Mutating a minibinder against a Bacteroidota HD/PDEase domain protein

The binder covers a largely helical surface of this HD/PDEase domain-containing protein from Bacteroidota, where aromatic side chains lie among charged ones and a loop runs between the helices. The binder, a 76-residue miniprotein, meets it with its first and third helices and a long acidic tail.

Target sequence: MDISKQNYLKRIAEYVVSLFDSKTTAELCYHNLEHTKAVVKNAAEMADFYRLKNKERFILLAAAWFHDTGQLFGPMDGHEKRGTFIMEQFLRSHKIDASIIVEINKAIMATEANTKPTNLIEDILRDSDVYHLGTKDFPQMDELVWKETEQRSGHIIPDKFQKSLDFLNKHCFYTAYCKDRLLTGKKANIEYLEGLIKAF

Starting binder: MTRRERRRRRREEFFELFMEYFDSYMEEHEEYFEDGDSPESIKAVVKVLDGMSKYLEKQYPDYDDDDDDDDDRSFY

Backbone model:
């Protein structure tokens, strides 16, 4: 089945927006529609920079739209796989080619932190998902991450600033695009976290 | 494999099986789901997924008082 890339991306966007709008939860203050839109925007900018062909762009942006839909229907743990099932159901119902669905599935699964990206699409999506680590938005977004985590678990998370710092120290951006643009901001955010830990 | 990881795996395996059944069900009842983008269709899909996810959380909770490991997973 051939895809009309722009028409199907618009349908995907409208479907995902409707899912988030229909399944409102106060607990998802970080993994919400605003986050998904930001990831899509970042991925689209990198798709343009790397001159991705039409098929590659569709796979990347479809994966970006669906990557967090699993957050709506279960806990944080395992949400990537739930997102792939939600994506597959929608795209099969619209008769999207199965080989394309497999590639979108692979890209969504590559957003799991324990995986290593294996291609440019996966590199882009991983960096798009955590773009904020290298921006001035990080302190605000990190507060939302921990607020959400504590609300969903029902527990206070001890040493959350240290957990954030450990993540940033271990993290590396995959794309040259993000390395060239975000390393200075990421270093500033590491120093911000170190300052918070020392104050306590 | 930790107890928590085992519960997660079982929860997601059941989610997968249910989604395969639901996909087949929607194909068999195509007349109700052909406009899958309509507000009514989306509300129905959300209600079914929400019910299933709530059931699975009761059967395979993410956190349990008897958990024996800390989770080092990314929260982003």
């Amino acid at each position: 089945m051939d895809i009309s890339k722009q028409n199907y991306l618009k349908r995907i966007a409208e479907y995902v927006v409707s899912l988030f709008d229909s399944k409102t939860t106060a607990e998802l203050c970080y993994h919400n529609l605003e986050h998904t839109k930001a990831v899509v925007k970042n991925a689209a900018e990198m798709a343009d920079f790397y001159r991705l062909k039409n098929k590659e762009r569709f796979i990347l942006l479809a994966a970006a739209w669906f990557h967090d839909t699993g957050q709506l229907f279960g806990p944080m743990d395992g949400h990537e796989k739930r997102g792939t099932f939600i994506m597959e159901q929608f795209l099969r119902s619209h008769k999207i080619d199965a080989s394309i669905i497999v590639e979108i599935n692979k890209a969504i699964m590559a957003t799991e932190a324990n995986t290593k990206p294996t291609n440019l699409i996966e590199d882009i999506l991983r960096d798009s998902d955590v773009y904020h680590l290298g921006t001035k938005d990080f302190p605000q977004m990190d507060e939302l991450v921990w607020k959400e985590t504590e609300q969903r678990s029902g527990h206070i998370i001890p040493d959350k600033f240290q957990k954030s710092l450990d993540f940033l120290n271990k993290h590396c951006f995959y794309t040259a695009y993000c390395k060239d643009r975000l390393l200075t901001g990421k270093k500033a955010n590491i120093e911000y976290l170190e300052g918070l830990i020392k104050a306590f | 494999m930790t107890r928590r990881e085992r519960r997660r795996r079982r929860r997601e395996e059941f989610f997968e099986l249910f989604m395969e059944y639901f996909d087949s069900y929607m194909e068999e009842h195509e007349e109700y789901f052909e406009d899958g983008d309509s507000p009514e269709s989306i509300k129905a899909v959300v209600k079914v997924l929400d019910g299933m996810s709530k059931y699975l959380e009761k059967q395979y909770p993410d956190y349990d008082d008897d958990d024996d490991d800390d989770d080092d997973r990314s929260f982003y």

All structures and outcomes here come from computational prediction, and real binding may differ. Each variant is compared with the parent, the best design so far. Mutated residues always belong to the binder, and the partners they touch belong to the target.

1. R8P removes a helix 1 salt bridge to target Asp77, D37N alters a loop residue that pairs with target Arg11 and touches Phe90, and V45Y enlarges a helix 3 residue grazing Tyr15. The variant is a poorer predicted binder. Tyr45 reaches target Leu19, but both salt bridges are gone and Pro8 holds no contact. Proline may also disturb the helix.

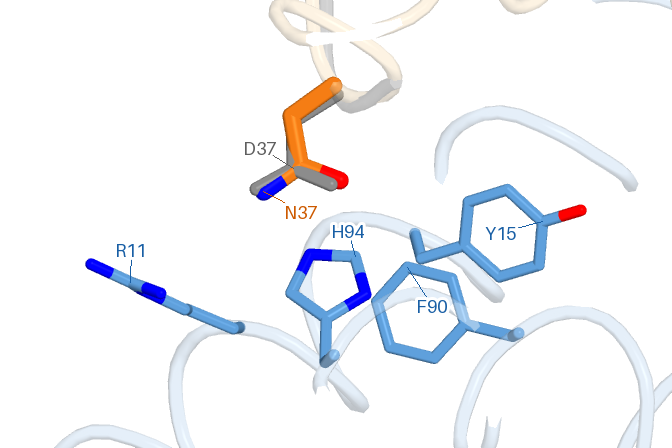
D37N beside target Arg11, Tyr15, Phe90 and His94, with the old side chain gray, the new one orange and target residues blue. In every panel, a dashed line is a polar contact in that particular model; the description keeps to bonds found in a majority of the models.

2. E16V changes a residue lying against target Phe85, E57Q one brushing Pro75, and F75H a tail ring resting on Trp146 and Thr149. This combination comes out behind in the prediction. Val16 adds target Lys81 and Gln57 changes little, but His75 loses its hold, and binder Tyr76 gives up its hydrogen bond to Ser164. A smaller, more polar ring probably suits this patch less well.

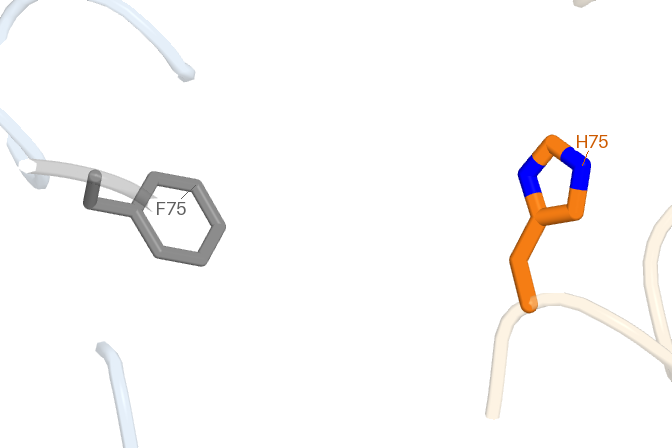
F75H, with the old binder laid onto the new pose and no target residue close enough to draw.

3. R8K and R73N replace arginines that respectively pair with and skim target Asp77. Y76I replaces the terminal tyrosine, which sits among target His132, Leu133, Val145 and Phe167 and hydrogen-bonds to His31, Asp142 and Ser164. The variant is predicted to bind more weakly. The binder shifts, and none of the new residues keeps a steady contact. Losing the tyrosine is a plausible cause, since isoleucine offers neither a flat ring nor a hydroxyl.

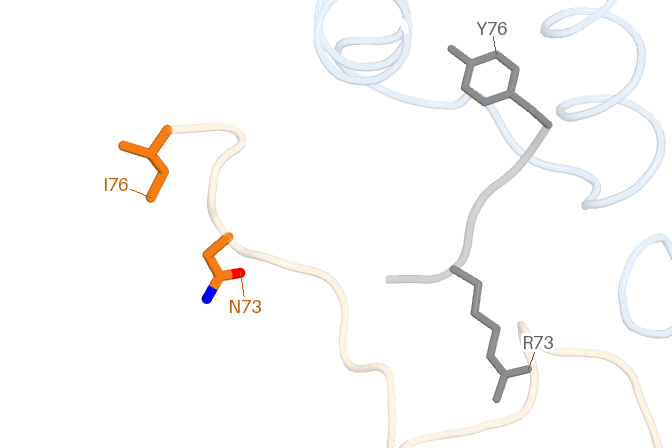
Y76I and R73N, with the old binder laid onto the new pose and no target residue near enough to show.

4. F15W enlarges a ring set against target Arg82 and Phe85. In helix 3, V46E puts a charge where valine meets Ser22, Lys23 and Phe73, and D50Y removes a salt bridge to Lys23. Together they are predicted to be very harmful. The binder can no longer be placed reliably, so crowding, a partly buried charge and the lost ion pair are only possible explanations.

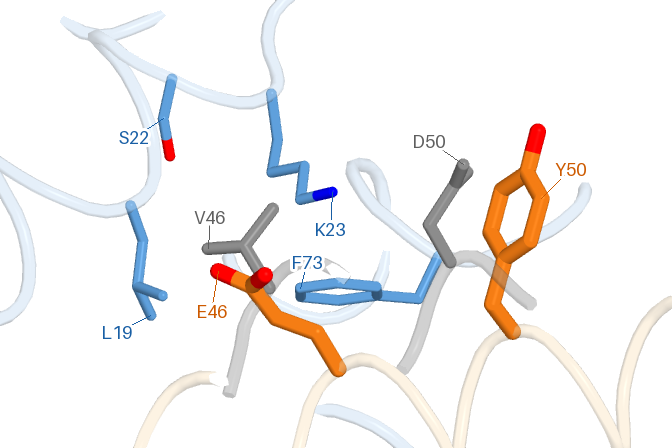
V46E and D50Y with target Leu19, Ser22, Lys23 and Phe73.

5. E12Y replaces a glutamate that touches target Gly78 and pairs with Arg82, V46Q changes the valine beside Phe73, and F75W enlarges the ring on Trp146 and Thr149. The prediction puts this variant far behind, with no trustworthy docked arrangement. As in variant 4, position 46 has become longer and polar, which hints that it needs a compact hydrophobic residue.

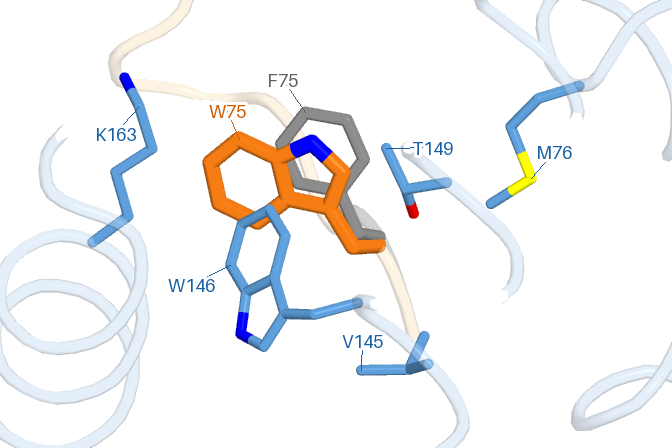
F75W with target Met76, Val145, Trp146, Thr149 and Lys163.

6. R11S shortens a binder arginine that touches target Pro75 and hydrogen-bonds to the Asp77 backbone, close to the like-charged Arg82. D64Y and D65K replace tail aspartates with no stable contacts. The result is a much better predicted binder and becomes the parent. In a shifted pose, Ser11 sits against target Asp77, binder Arg7 forms a salt bridge to it, and binder Tyr64 and Phe14 cover Gly74 and Pro75. Lys65 stays free. Relieved repulsion and aromatic cover for the target loop may both help, but their effects cannot be separated.

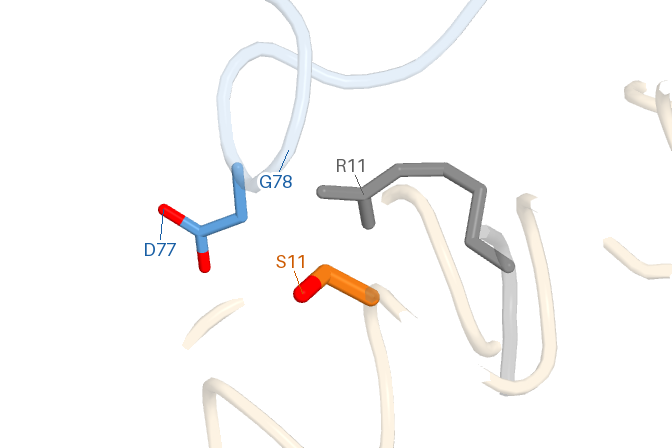
R11S by target Asp77 and Gly78, with the old binder laid onto the new pose.

7. F14Y adds a hydroxyl to the ring against target Gly74, Pro75 and Arg82, S53Y enlarges a serine beside Phe73, and D69F replaces an unengaged tail aspartate. This variant is predicted to bind much more weakly. Yet Tyr14 adds a hydrogen bond to the target Phe73 backbone, Tyr53 reaches Gly74, and Phe69 lies against Ser153, His155 and Ile157. These contacts do not explain the drop.

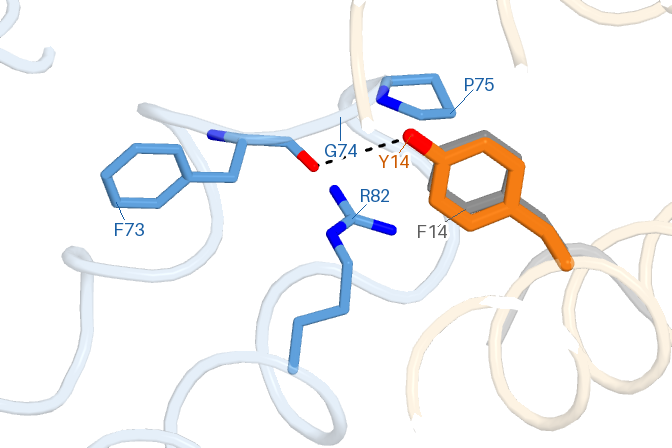
F14Y with target Phe73, Gly74, Pro75 and Arg82.

8. I42T and L49N make helix 3 more polar where it meets target Tyr15 and Phe73, while R73E reverses a charge paired with Asp77. The set is predicted to be strongly harmful. The binder moves, Thr42 disengages, and binder Asp50 loses its salt bridge to Lys23. Asn49 hydrogen-bonds to target Ser22 and Glu73 pairs with Lys170, but these polar links apparently cannot replace what is lost.

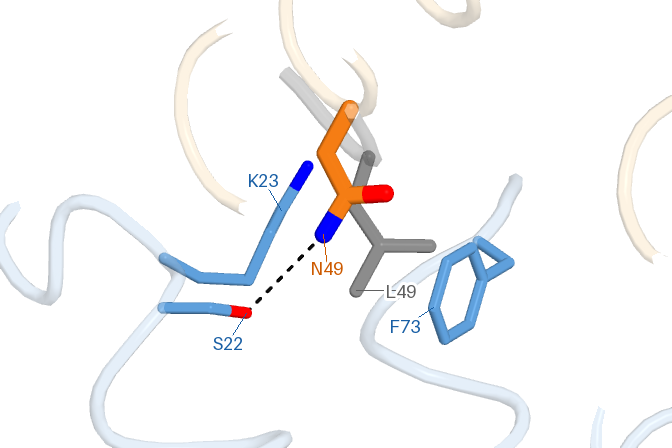
L49N near target Ser22, Lys23 and Phe73, with the old binder laid onto the new pose.

9. S53K puts a long, charged side chain next to target Phe73, D72G strips a residue that skims Ala113 and Asn114, and R73Y removes a salt bridge to Asp77. This is a far poorer predicted binder, and its position on the target is uncertain. Losing the ion pair while loosening the tail with glycine could be responsible, as could crowding at position 53.

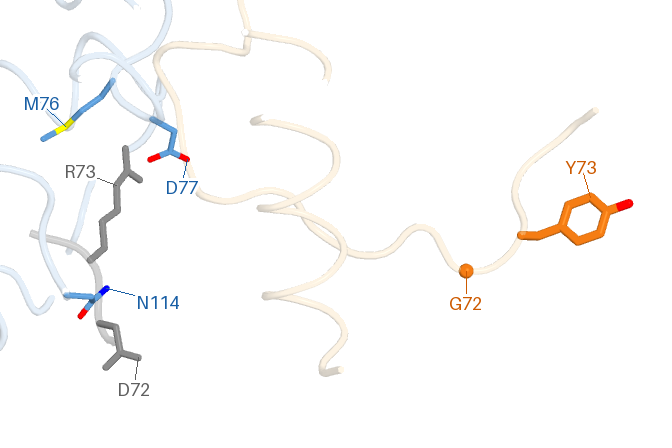
R73Y and D72G near target Met76, Asp77 and Asn114, with the variant laid onto the earlier design's pose.

10. F22M replaces a ring touching target Phe85 and Gln89, Y64R the ring over Gly74 and Pro75, and F75Y the one on Trp146 and Thr149. The variant comes out far behind in the prediction. Met22 keeps only target Phe85, and Arg64 turns away to Glu27 and the Arg152 backbone. Tyr75 moves toward Val145 and Phe167, while binder Tyr76 loses its Ser164 hydrogen bond. Uncovering the target loop and disturbing the terminal residue may both be costly.

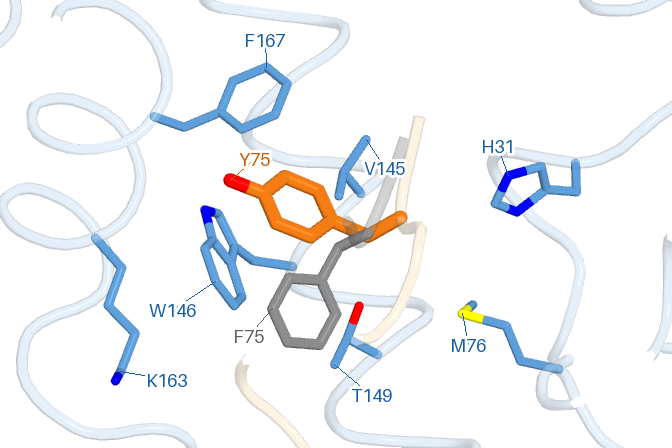
F75Y with target His31, Met76, Val145, Trp146, Thr149, Lys163 and Phe167.

11. M19K changes a residue against target Phe85, Y64N removes the ring over Gly74 and Pro75, and S74N alters a serine by Phe167. Much weaker binding is predicted. Lys19 and Asn74 keep the old partners, and Asn74 adds target Ala113, but Asn64 only grazes the target. That points again to the missing tyrosine, although a charge beside Phe85 may also hurt.

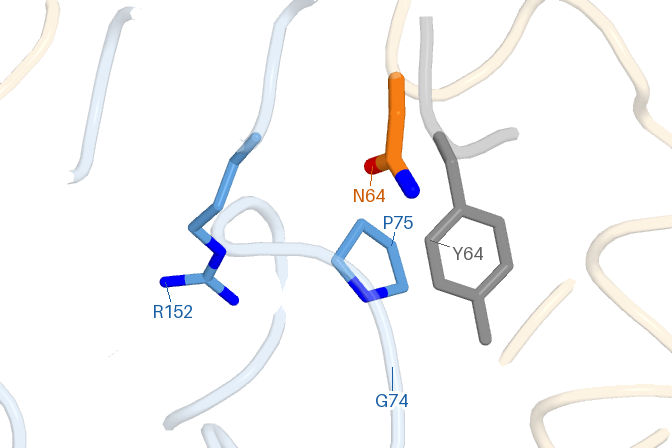
Y64N with target Gly74, Pro75 and Arg152.

12. S53F enlarges the serine by target Phe73, Y64I swaps the ring over Gly74 and Pro75 for a branched side chain, and D68N neutralizes a free aspartate. The prediction leaves this variant far behind the parent. Phe53 reaches target Arg82, Phe85 and Ile86, Ile64 moves to Gly78 and Arg82, and Asn68 remains free. The binder shifts and its Arg7 lets go of Asp77, so the added hydrophobic contact seems to come at the expense of the parent's fit.

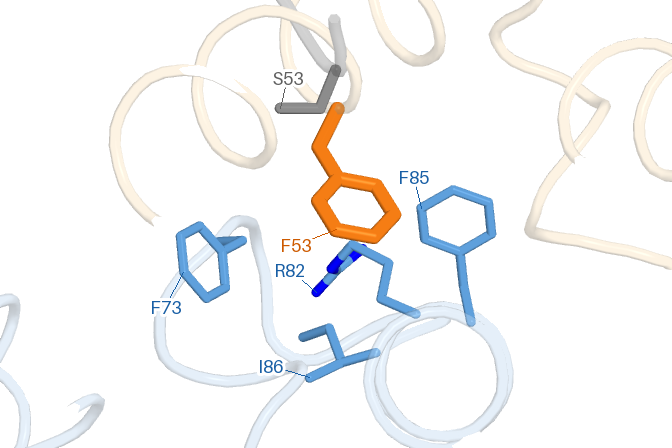
S53F among target Phe73, Arg82, Phe85 and Ile86, with the old binder laid onto the new pose.

13. F14Y again alters the ring against target Gly74, Pro75 and Arg82, and D69F the unengaged aspartate. They come with D37S, at a residue that pairs with target Arg11 and touches His94. This variant is predicted to bind more tightly and becomes the parent. Tyr14 keeps the old partners, and Ser37 retains His94 without the salt bridge. Phe69 lies against target Ser153, His155 and Ile157 and makes a backbone hydrogen bond to Lys163, plausibly securing the tail. Since variant 7 shares F14Y and D69F, the difference lies in avoiding S53Y, adding D37S, or both.

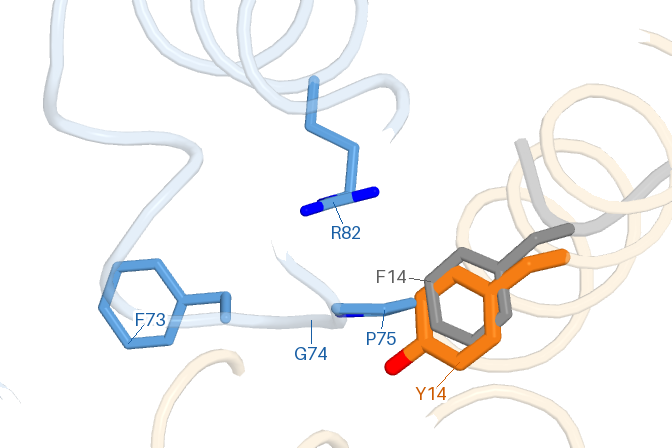
F14Y alongside target Phe73, Gly74, Pro75 and Arg82.

14. L49A trims a leucine against target Phe73, S53R replaces a serine that touches the same ring and now hydrogen-bonds to Lys23, and F75H changes the ring on Trp146 and Thr149. These mutations are predicted to be very harmful. Ala49 still reaches target Phe73, Arg53 leaves for Thr24, and His75 touches Val145 and Trp146. Binder Ile42 loses Tyr15 and Phe90, suggesting that helix 3 sits less well.

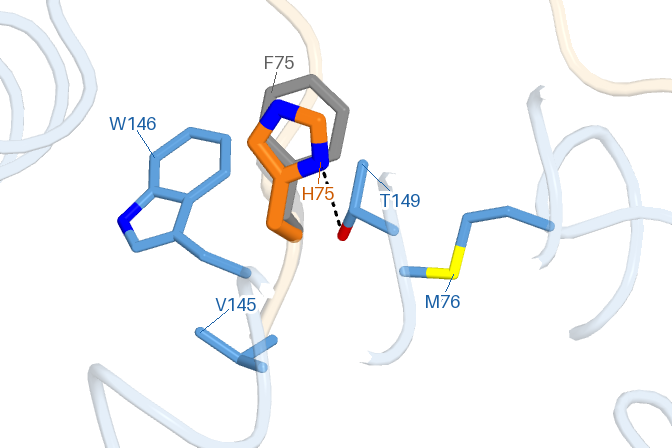
F75H with target Met76, Val145, Trp146 and Thr149.

15. Y32W enlarges a helix 2 residue brushing target Gln89, S53T adds a methyl beside Lys23 and Phe73, and F75W expands the ring on Trp146 and Thr149. The variant is a poorer predicted binder. Trp32 makes no lasting contact, and Thr53 loses the Lys23 hydrogen bond. Trp75 spreads across target Val145, Trp146, Lys163 and Phe167, but binder Tyr76 loses its bond to Ser164, so the larger ring may disturb its neighbor.

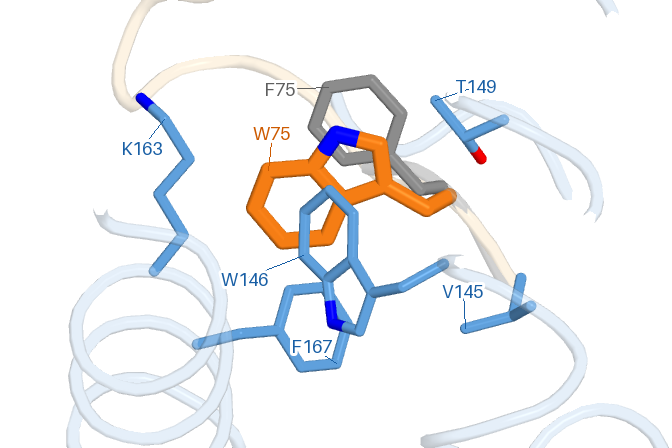
F75W with target Val145, Trp146, Thr149, Lys163 and Phe167.

The best design is variant 13, carrying R11S, F14Y, D37S, D64Y, D65K and D69F. It is a far better predicted binder than the start, and its interface is modelled with confidence.

Final binder: MTRRERRRRRSEEYFELFMEYFDSYMEEHEEYFEDGSSPESIKAVVKVLDGMSKYLEKQYPDYYKDDDFDDDRSFY

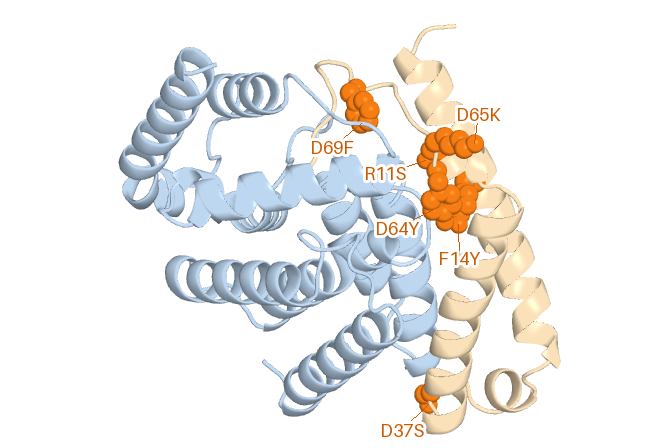
The final complex, with the target pale blue, the binder pale orange and the side chains that differ from the start as orange spheres.

Because mutations always come in groups, the preferences at single positions are inferences. The predictions favor aromatic cover: binder Tyr14 and Tyr64 over target Gly74 and Pro75, and binder Phe15, Phe18 and Phe22 around target Phe85. Target Asp77 is met by arginines at binder positions 7 and 73 and a small residue at 11. Helix 3 does best with aliphatic residues at 42, 46 and 49, facing target Tyr15, Leu19 and Phe73, and with Asp50 and Ser53 engaging target Lys23. In the tail, the favored arrangement has Phe69 by target His155 and Ile157, Phe75 on target Trp146, and Tyr76 hydrogen-bonded to target Asp142 and Ser164.

The predictions argue against polar replacements on the hydrophobic face of helix 3, anything larger than serine at 53, nonaromatic residues at 64, and exchanging either terminal ring. Added contacts are not enough if they displace ones the parent already makes.